The binder covers a surface of a bacterial RelE/ParE family toxin, from a type II toxin-antitoxin system, where a strand near the N-terminus lies beside two helices. Hydrophobic side chains there are interspersed with acidic and basic ones.

Target sequence: MRYDVILRAKARDEAVEAARYIAEHASLEAALRWYEGFEDTVGALSTMPARFSLARENGAVAGCELRQVIFKSHRVIFTICARQVHILHIRHVARAVLEGGDLEL

Starting nanobody: QVQLVESGGGLVQSGDSLRLSCTASGRTSDINYLGWYRQAPGKRRELVADISRTGIIIYADSVKGRFTISRDNTKDTVYLQMNSLKPEDTAVYYCNAFVLRTSRDYWGKGTQVTVSS

Predicted complex (target, then binder):
């Protein structure tokens, strides 16, 4: 069973900002490799996305099950709706848990 | 370094379909996202749809379910299939390429889409 993977606009912005941070603090080449790996990770969610653990934010919004996959030092937060996987946020693992009002559903 | 050429705009009636295309040339291997923005009179330019080289898609909520973006990497061309058009879809549609390496957007000249009621 295959799912369409939709990257929400907020998550795209967060992924780009993560890459920019890596470019500033490590190198442009590391940032580009990170972004390629991020896209591979997100693309892999097209199959069996429910195999990944519930996110710490799960329960922050009623009726919405939030899952995550870890890629390097970042959490890829997503939800599954029908035959779609929606990528909601990309957050560094050291950052605080998102609250209901901060989630972009 | 990247040039974008749009085609496919026009005047149609509510409920009609149009297909836009945009071909990228120049340093196209650096493009991370290729897609479409639109600007209606008196409004800010807004994202319509985006697609990465690997096929990850973004849609604006207002067009979800009606518009479909697709990409032909062999031709560096992106397509926007616009179904069930509404008068509020009237805008100039701009092709956009985002290059992460330089954090730069590149823009086409735009193509007018007008949907009459």
């Amino acid at each position: 069973m295959r799912y369409d993977v939709i990257l929400r606009a907020k998550a795209r912005d967060e992924a780009v900002e993560a890459a920019r941070y890596i470019a500033e603090h490590a190198s442009l080449e590391a940032a580009l490799r990170w972004y390629e790996g991020f896209e591979d990770t997100v693309g892999a969610l097209s199959t069996m996305p429910a195999r990944f653990s519930l996110a710490r934010e799960n329960g922050a919004v009623a009726g919405c099950e939030l899952r995550q996959v870890i890629f390097k030092s970042h959490r890829v937060i997503f939800t599954i709706c029908a035959r779609q996987v929606h990528i909601l946020h990309i957050r560094h693992v050291a950052r605080a848990v998102l609250e209901g009002g901060d989630l972009e559903l | 370094q990247v040039q974008l050429v749009e085609s496919g705009g026009g005047l149609v009636q509510s409920g009609d379909s149009l297909r836009l295309s945009c071909t990228a040339s120049g340093r196209t291997s650096d493009i991370n996202y290729l897609g479409w923005y639109r600007q209606a009179p008196g409004k800010r330019r807004e994202l319509v749809a985006d697609i990465s080289r690997t096929g990850i898609i973004i849609y604006a909520d207002s067009v979800k379910g009606r518009f479909t973006i697709s990409r032909d990497n062999t031709k560096d061309t992106v397509y926007l299939q616009m179904n069930s058009l509404k008068p509020e879809d009237t805008a100039v549609y701009y092709c956009n390429a985002f290059v992460l390496r330089t954090s730069r957007d590149y823009w086409g000249k735009g193509t007018q889409v007008t949907v009459s009621s």

Numbering runs sequentially along each chain and follows no antibody scheme. Every structure and every verdict here comes from computational prediction, with no experiment behind it.

At the start, the nanobody's CDR2 runs along the target strand at L7, and its D50 forms a salt bridge with target R12. Y33 in CDR1 lies against target R12 and Y35, while CDR3 reaches target V16, A19, R20, L32 and Y35.

The first trial, I57->K in CDR2, is predicted to strengthen binding. The isoleucine makes a backbone hydrogen bond with target L7. The lysine keeps it, extends the backbone pairing to target V5 and forms a salt bridge with target D4. Elsewhere, binder Y59 settles on target I6 and binder R101 pairs with target E29, while binder S103 lets go of target R20. Either the charge or the longer pairing could account for the gain. This becomes the working design.

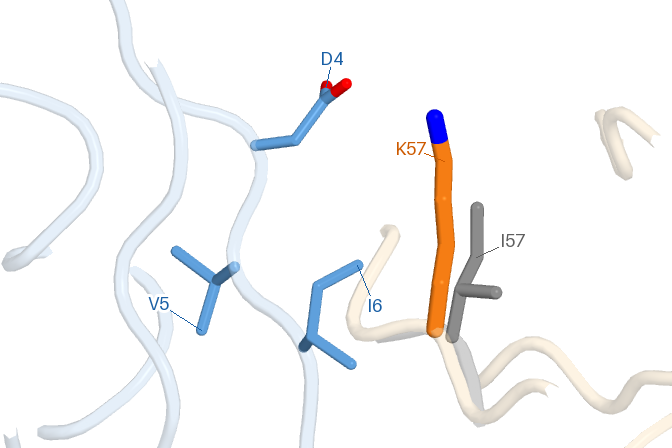
I57->K beside target D4, V5 and I6, with the old side chain in gray, the new one in orange and target residues in blue. In every panel, a dashed line is a polar contact in that particular model; the text counts only contacts that most of the models share.

Next door, I56->L scores about level with the working design. The isoleucine rests against target L7, E39 and V42, and the leucine keeps those neighbors while also reaching V5. This largely hydrophobic spot seems to accept either shape, and I56 stays.

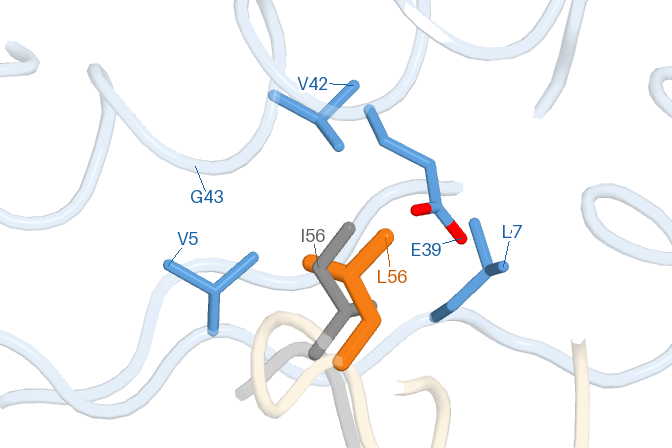
I56->L among target V5, L7, E39, V42 and G43.

Trial 3, K57->L, makes no appreciable predicted difference. The salt bridge to target D4 goes, as does binder Y59's contact with target I6, but the backbone bonds to target V5 and L7 remain. That suggests the strand pairing, which lysine and leucine share, matters more than the charge. K57 is retained.

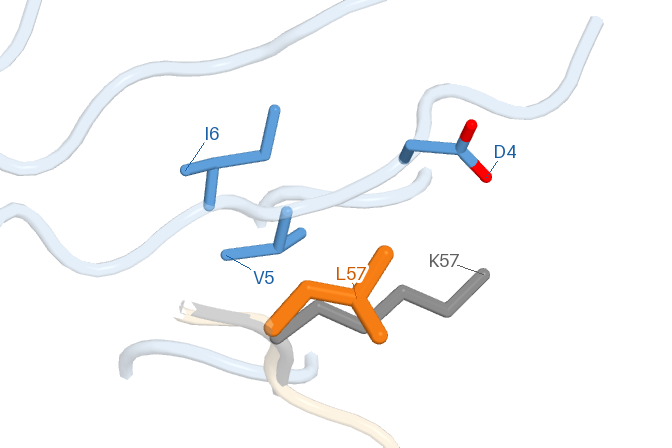
K57->L next to target D4, V5 and I6.

In CDR1, Y33->D brings a large predicted loss. The tyrosine lies against target R12 and Y35 and hydrogen bonds to the latter. With aspartate, the complex cannot be modelled reliably, so there are no new contacts to read. Such a short side chain may be unable to span the space the ring fills.

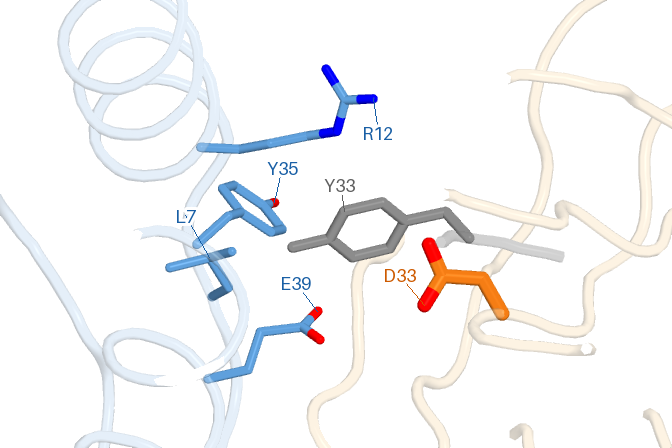
Y33->D with target L7, R12, Y35 and E39.

Trial 5 makes the CDR3 swap L100->T, which is expected to hurt. The leucine sits on target L32 and Y35, whereas the smaller threonine makes no lasting contact. Binder Y33 shifts from target Y35 to E39, and binder R101 loses target E29. Position 100 probably needs enough length to reach this helix.

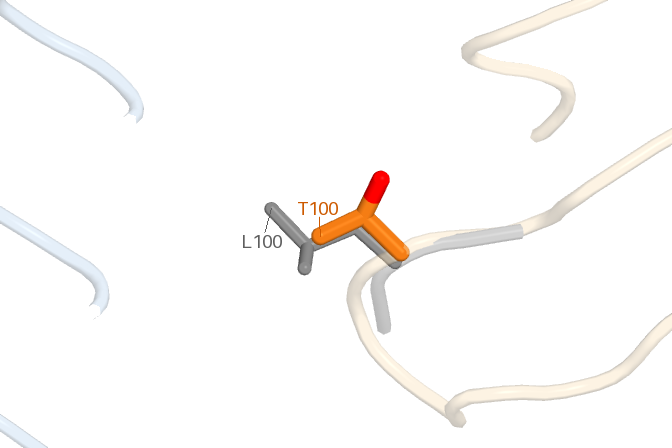
L100->T, with the old binder laid onto the new pose and no target residue near enough to draw.

Trial 6 combines T54->N in CDR2 with L100->R, for a predicted gain. The threonine only grazes target E39 and D40, but the asparagine hydrogen bonds to the backbone of E39 and to D40. The arginine still lies on target L32 and Y35 and adds a salt bridge to E39, its long stem and charged tip suiting a hydrophobic patch with an acidic rim. Meanwhile, binder Y33 trades target Y35 for E39, and binder D50 parts from target R12. This trial cannot divide the credit between the swaps, and both enter the working design.

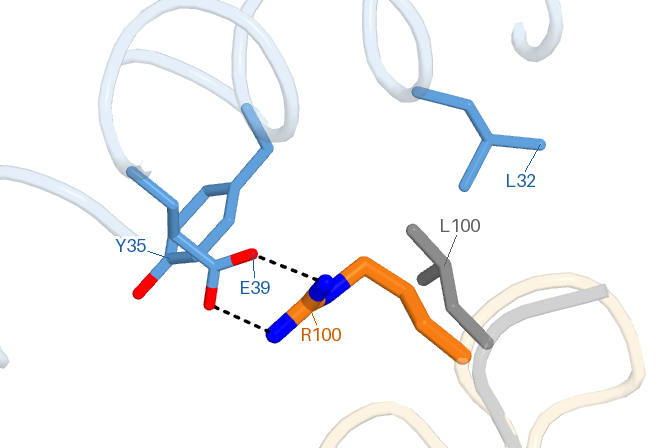
L100->R with target L32, Y35 and E39, the old binder laid onto the new pose.

Y59->R, at the end of CDR2, scores below the working design. The tyrosine rests on target I6, while the arginine merely brushes target Q84 and H86. A ring plausibly suits this hydrophobic spot better than a charge. However, the I6 contact also disappears in trial 3 at no evident cost, so its loss is an incomplete explanation.

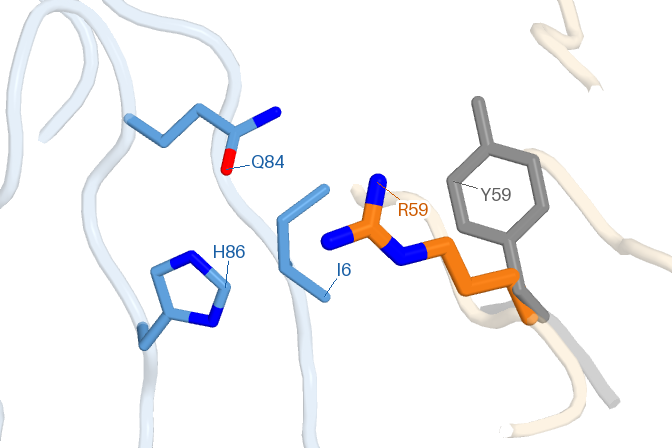
Y59->R near target I6, Q84 and H86.

Trial 8 pairs Y33->M with R100->T and is predicted to weaken binding greatly. Beforehand, Y33 hydrogen bonds to target E39, and R100 touches target L32, Y35 and E39. Afterward, no trustworthy binding mode emerges. Threonine at 100 is already unfavorable in trial 5, but the methionine's share of this loss is unknown.

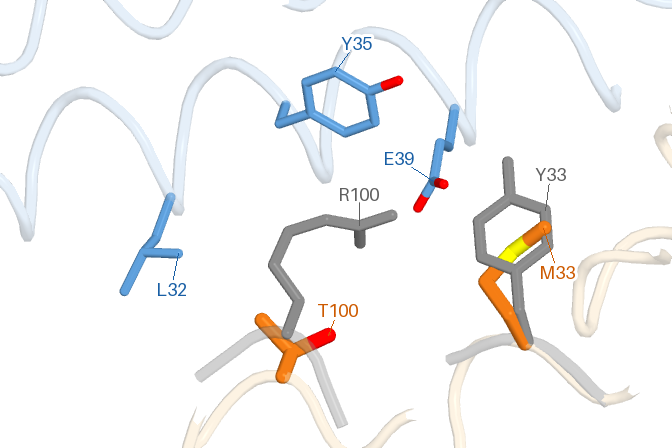
R100->T and Y33->M with target L32, Y35 and E39, the variant laid onto the earlier design's pose.

Trial 9, R100->L, restores the original residue while keeping N54, and is expected to hurt. Leucine covers target L32 and Y35 but cannot pair with E39, and binder N54 loses its bond to target D40. Renewed contacts from binder Y33 to target Y35 and binder R101 to target E29 do not compensate. This isolates a benefit from the arginine, most likely through its charge.

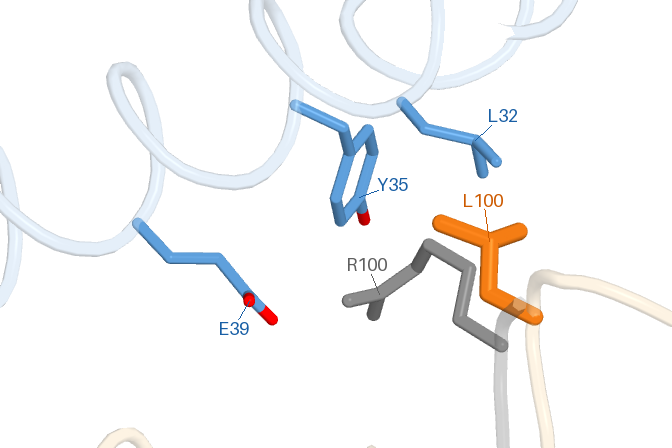
R100->L against target L32, Y35 and E39.

The CDR2 swap I58->L scores far above the working design. Isoleucine touches target L7 and R12, and leucine only R12. The surroundings change more: binder D50 regains its salt bridge to R12, and binder Y33 leaves target E39 to lie on R12 and hydrogen bond to target Y35. Binder N54 gives up its bond to the E39 backbone. Moving the side chain's branch outward may let the binder fit better around R12, though the leucine's own contacts do not explain so large a gain. L58 joins the working design.

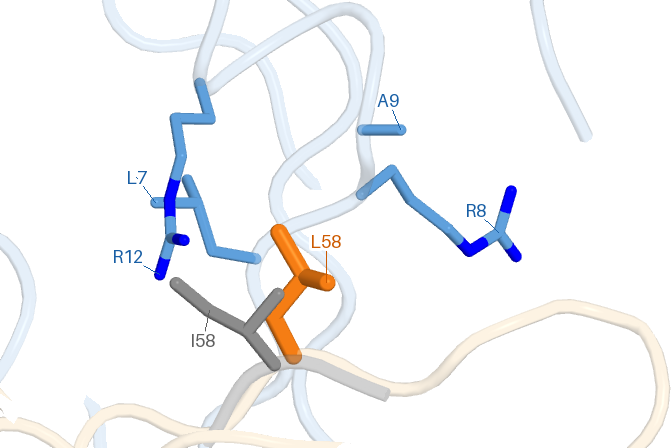
I58->L beside target L7, R8, A9 and R12.

Trial 11, Y33->H, gives a predicted loss. In place of the tyrosine's contacts with target R12 and Y35, the histidine hydrogen bonds to target E39, and the bridge from binder D50 to R12 breaks. The smaller ring appears to leave R12 less well held.

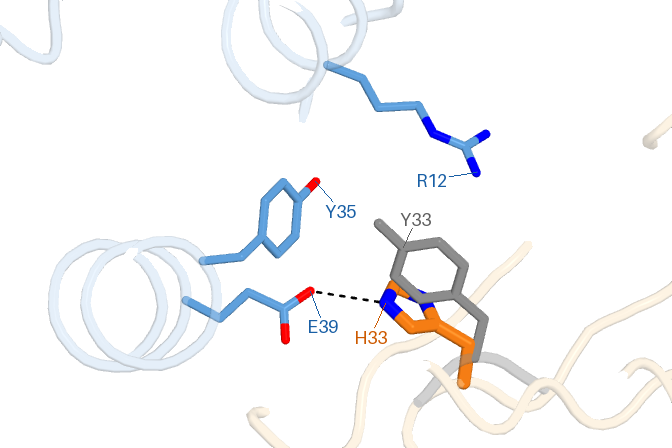
Y33->H among target R12, Y35 and E39.

R100->P is predicted to weaken binding. Proline loses the arginine's contact with target Y35 and its salt bridge to E39, and hardly reaches target L32, which binder R101 also leaves. Binder N32, Y33 and N54 gain hydrogen bonds to E39, without making up the difference. Proline probably lacks the necessary reach and may also constrain the loop.

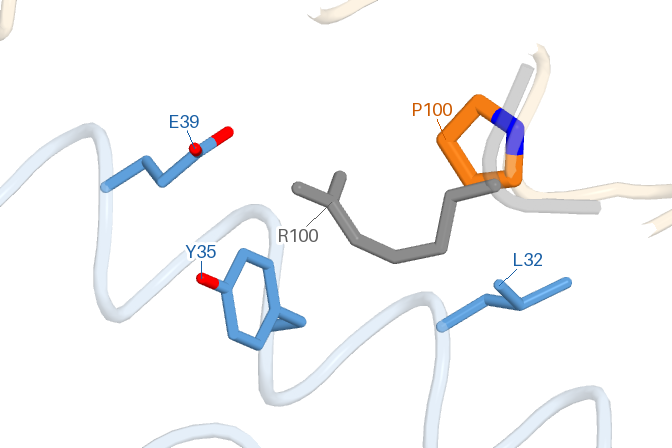
R100->P with target L32, Y35 and E39.

With N54->H, predicted binding is essentially unchanged. Like asparagine, histidine lies against target E39 and hydrogen bonds to target D40. It also packs against D40, and binder R53 finds a salt bridge with target E36, to no net benefit. Either polar side chain seems adequate at this acidic edge, and N54 remains.

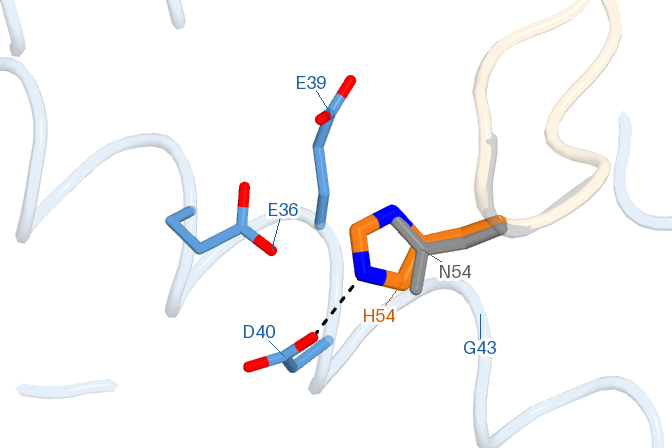
N54->H near target E36, E39, D40 and G43.

Trial 14, Y33->E, scores on a par with the working design. The tyrosine's contact with target R12 and hydrogen bond to target Y35 give way to a salt bridge with R12, at the price of bringing a negative charge near target E39. An acid is therefore acceptable here. Glutamate's extra length may explain the contrast with aspartate, although that swap is made in an earlier design. Y33 is kept.

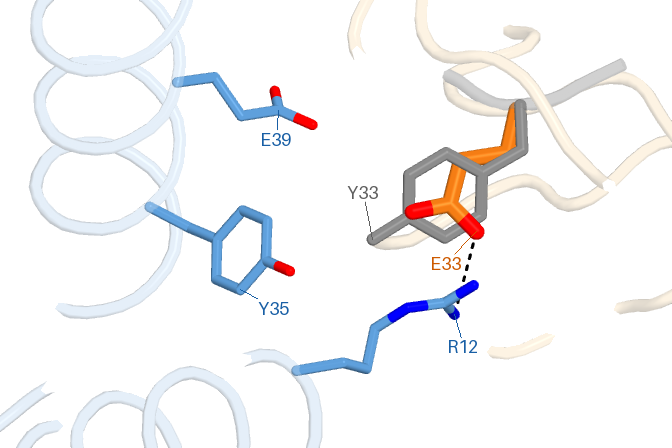
Y33->E with target R12, Y35 and E39.

R100->W scores below the working design. Tryptophan covers target L32 and Y35, as arginine does, and extends to target A19, but it forfeits the salt bridge with E39. Binder N54 regains its bond to the E39 backbone. As with leucine, hydrophobic coverage apparently cannot replace the charge pair.

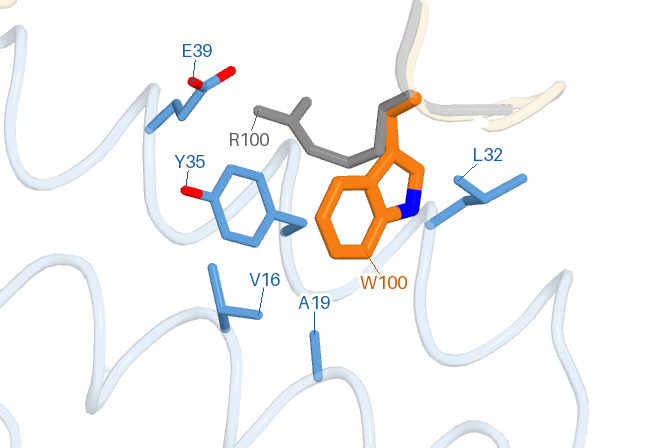
R100->W beside target V16, A19, L32, Y35 and E39.

Trial 16 combines I56->S with K57->Y, and the predicted loss is large. In the working design, I56 nestles among target V5, L7, E39, V42 and G43, while K57 pairs with the target strand, touches I6 and bridges to D4. The variant has no dependable modelled placement. Serine could leave the hydrophobic spot unfilled, or tyrosine could disturb the strand pairing, and the two possibilities cannot be separated.

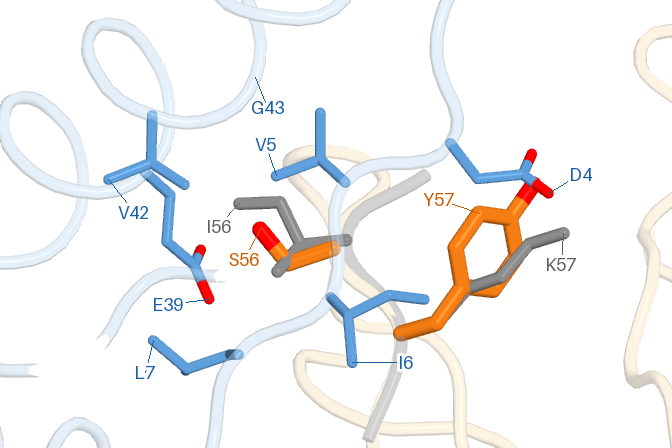
I56->S and K57->Y with target D4 to L7, E39, V42 and G43, the variant laid onto the earlier design's pose.

The best design overall comes from trial 10 and carries T54->N, I57->K, I58->L and L100->R. It scores far above the starting nanobody, and its interface is predicted with confidence.

Final nanobody: QVQLVESGGGLVQSGDSLRLSCTASGRTSDINYLGWYRQAPGKRRELVADISRNGIKLYADSVKGRFTISRDNTKDTVYLQMNSLKPEDTAVYYCNAFVRRTSRDYWGKGTQVTVSS

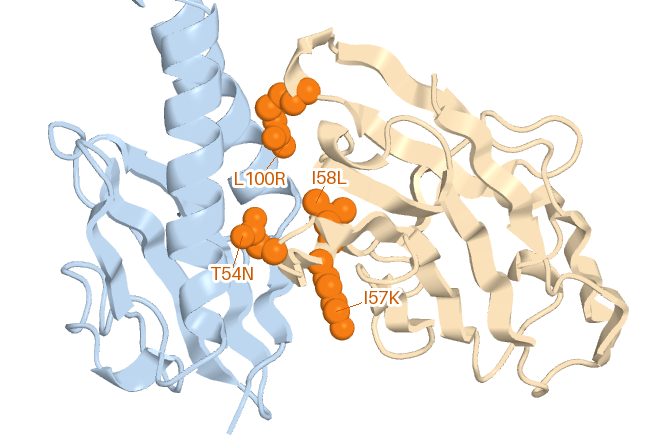
The whole final complex, with the target in pale blue, the binder in pale orange and the side chains that differ from the start as orange spheres.

Along the target strand, the predictions favor a CDR2 that pairs its backbone with target V5 and L7, with lysine or leucine at binder position 57. They support isoleucine or leucine at 56, against target L7 and V42, and tyrosine over arginine at 59. Around target R12, they favor leucine at binder position 58, alongside D50 and a residue at 33 that engages R12, either tyrosine or glutamate. On the helix carrying target L32, Y35 and E39, arginine is preferred at binder position 100, offering both a nonpolar stem and a positive charge, while asparagine or histidine at 54 can hydrogen bond to target D40. The predictions argue against aspartate or histidine at 33, against short or uncharged residues at 100, and against the combinations of M33 with T100 and S56 with Y57.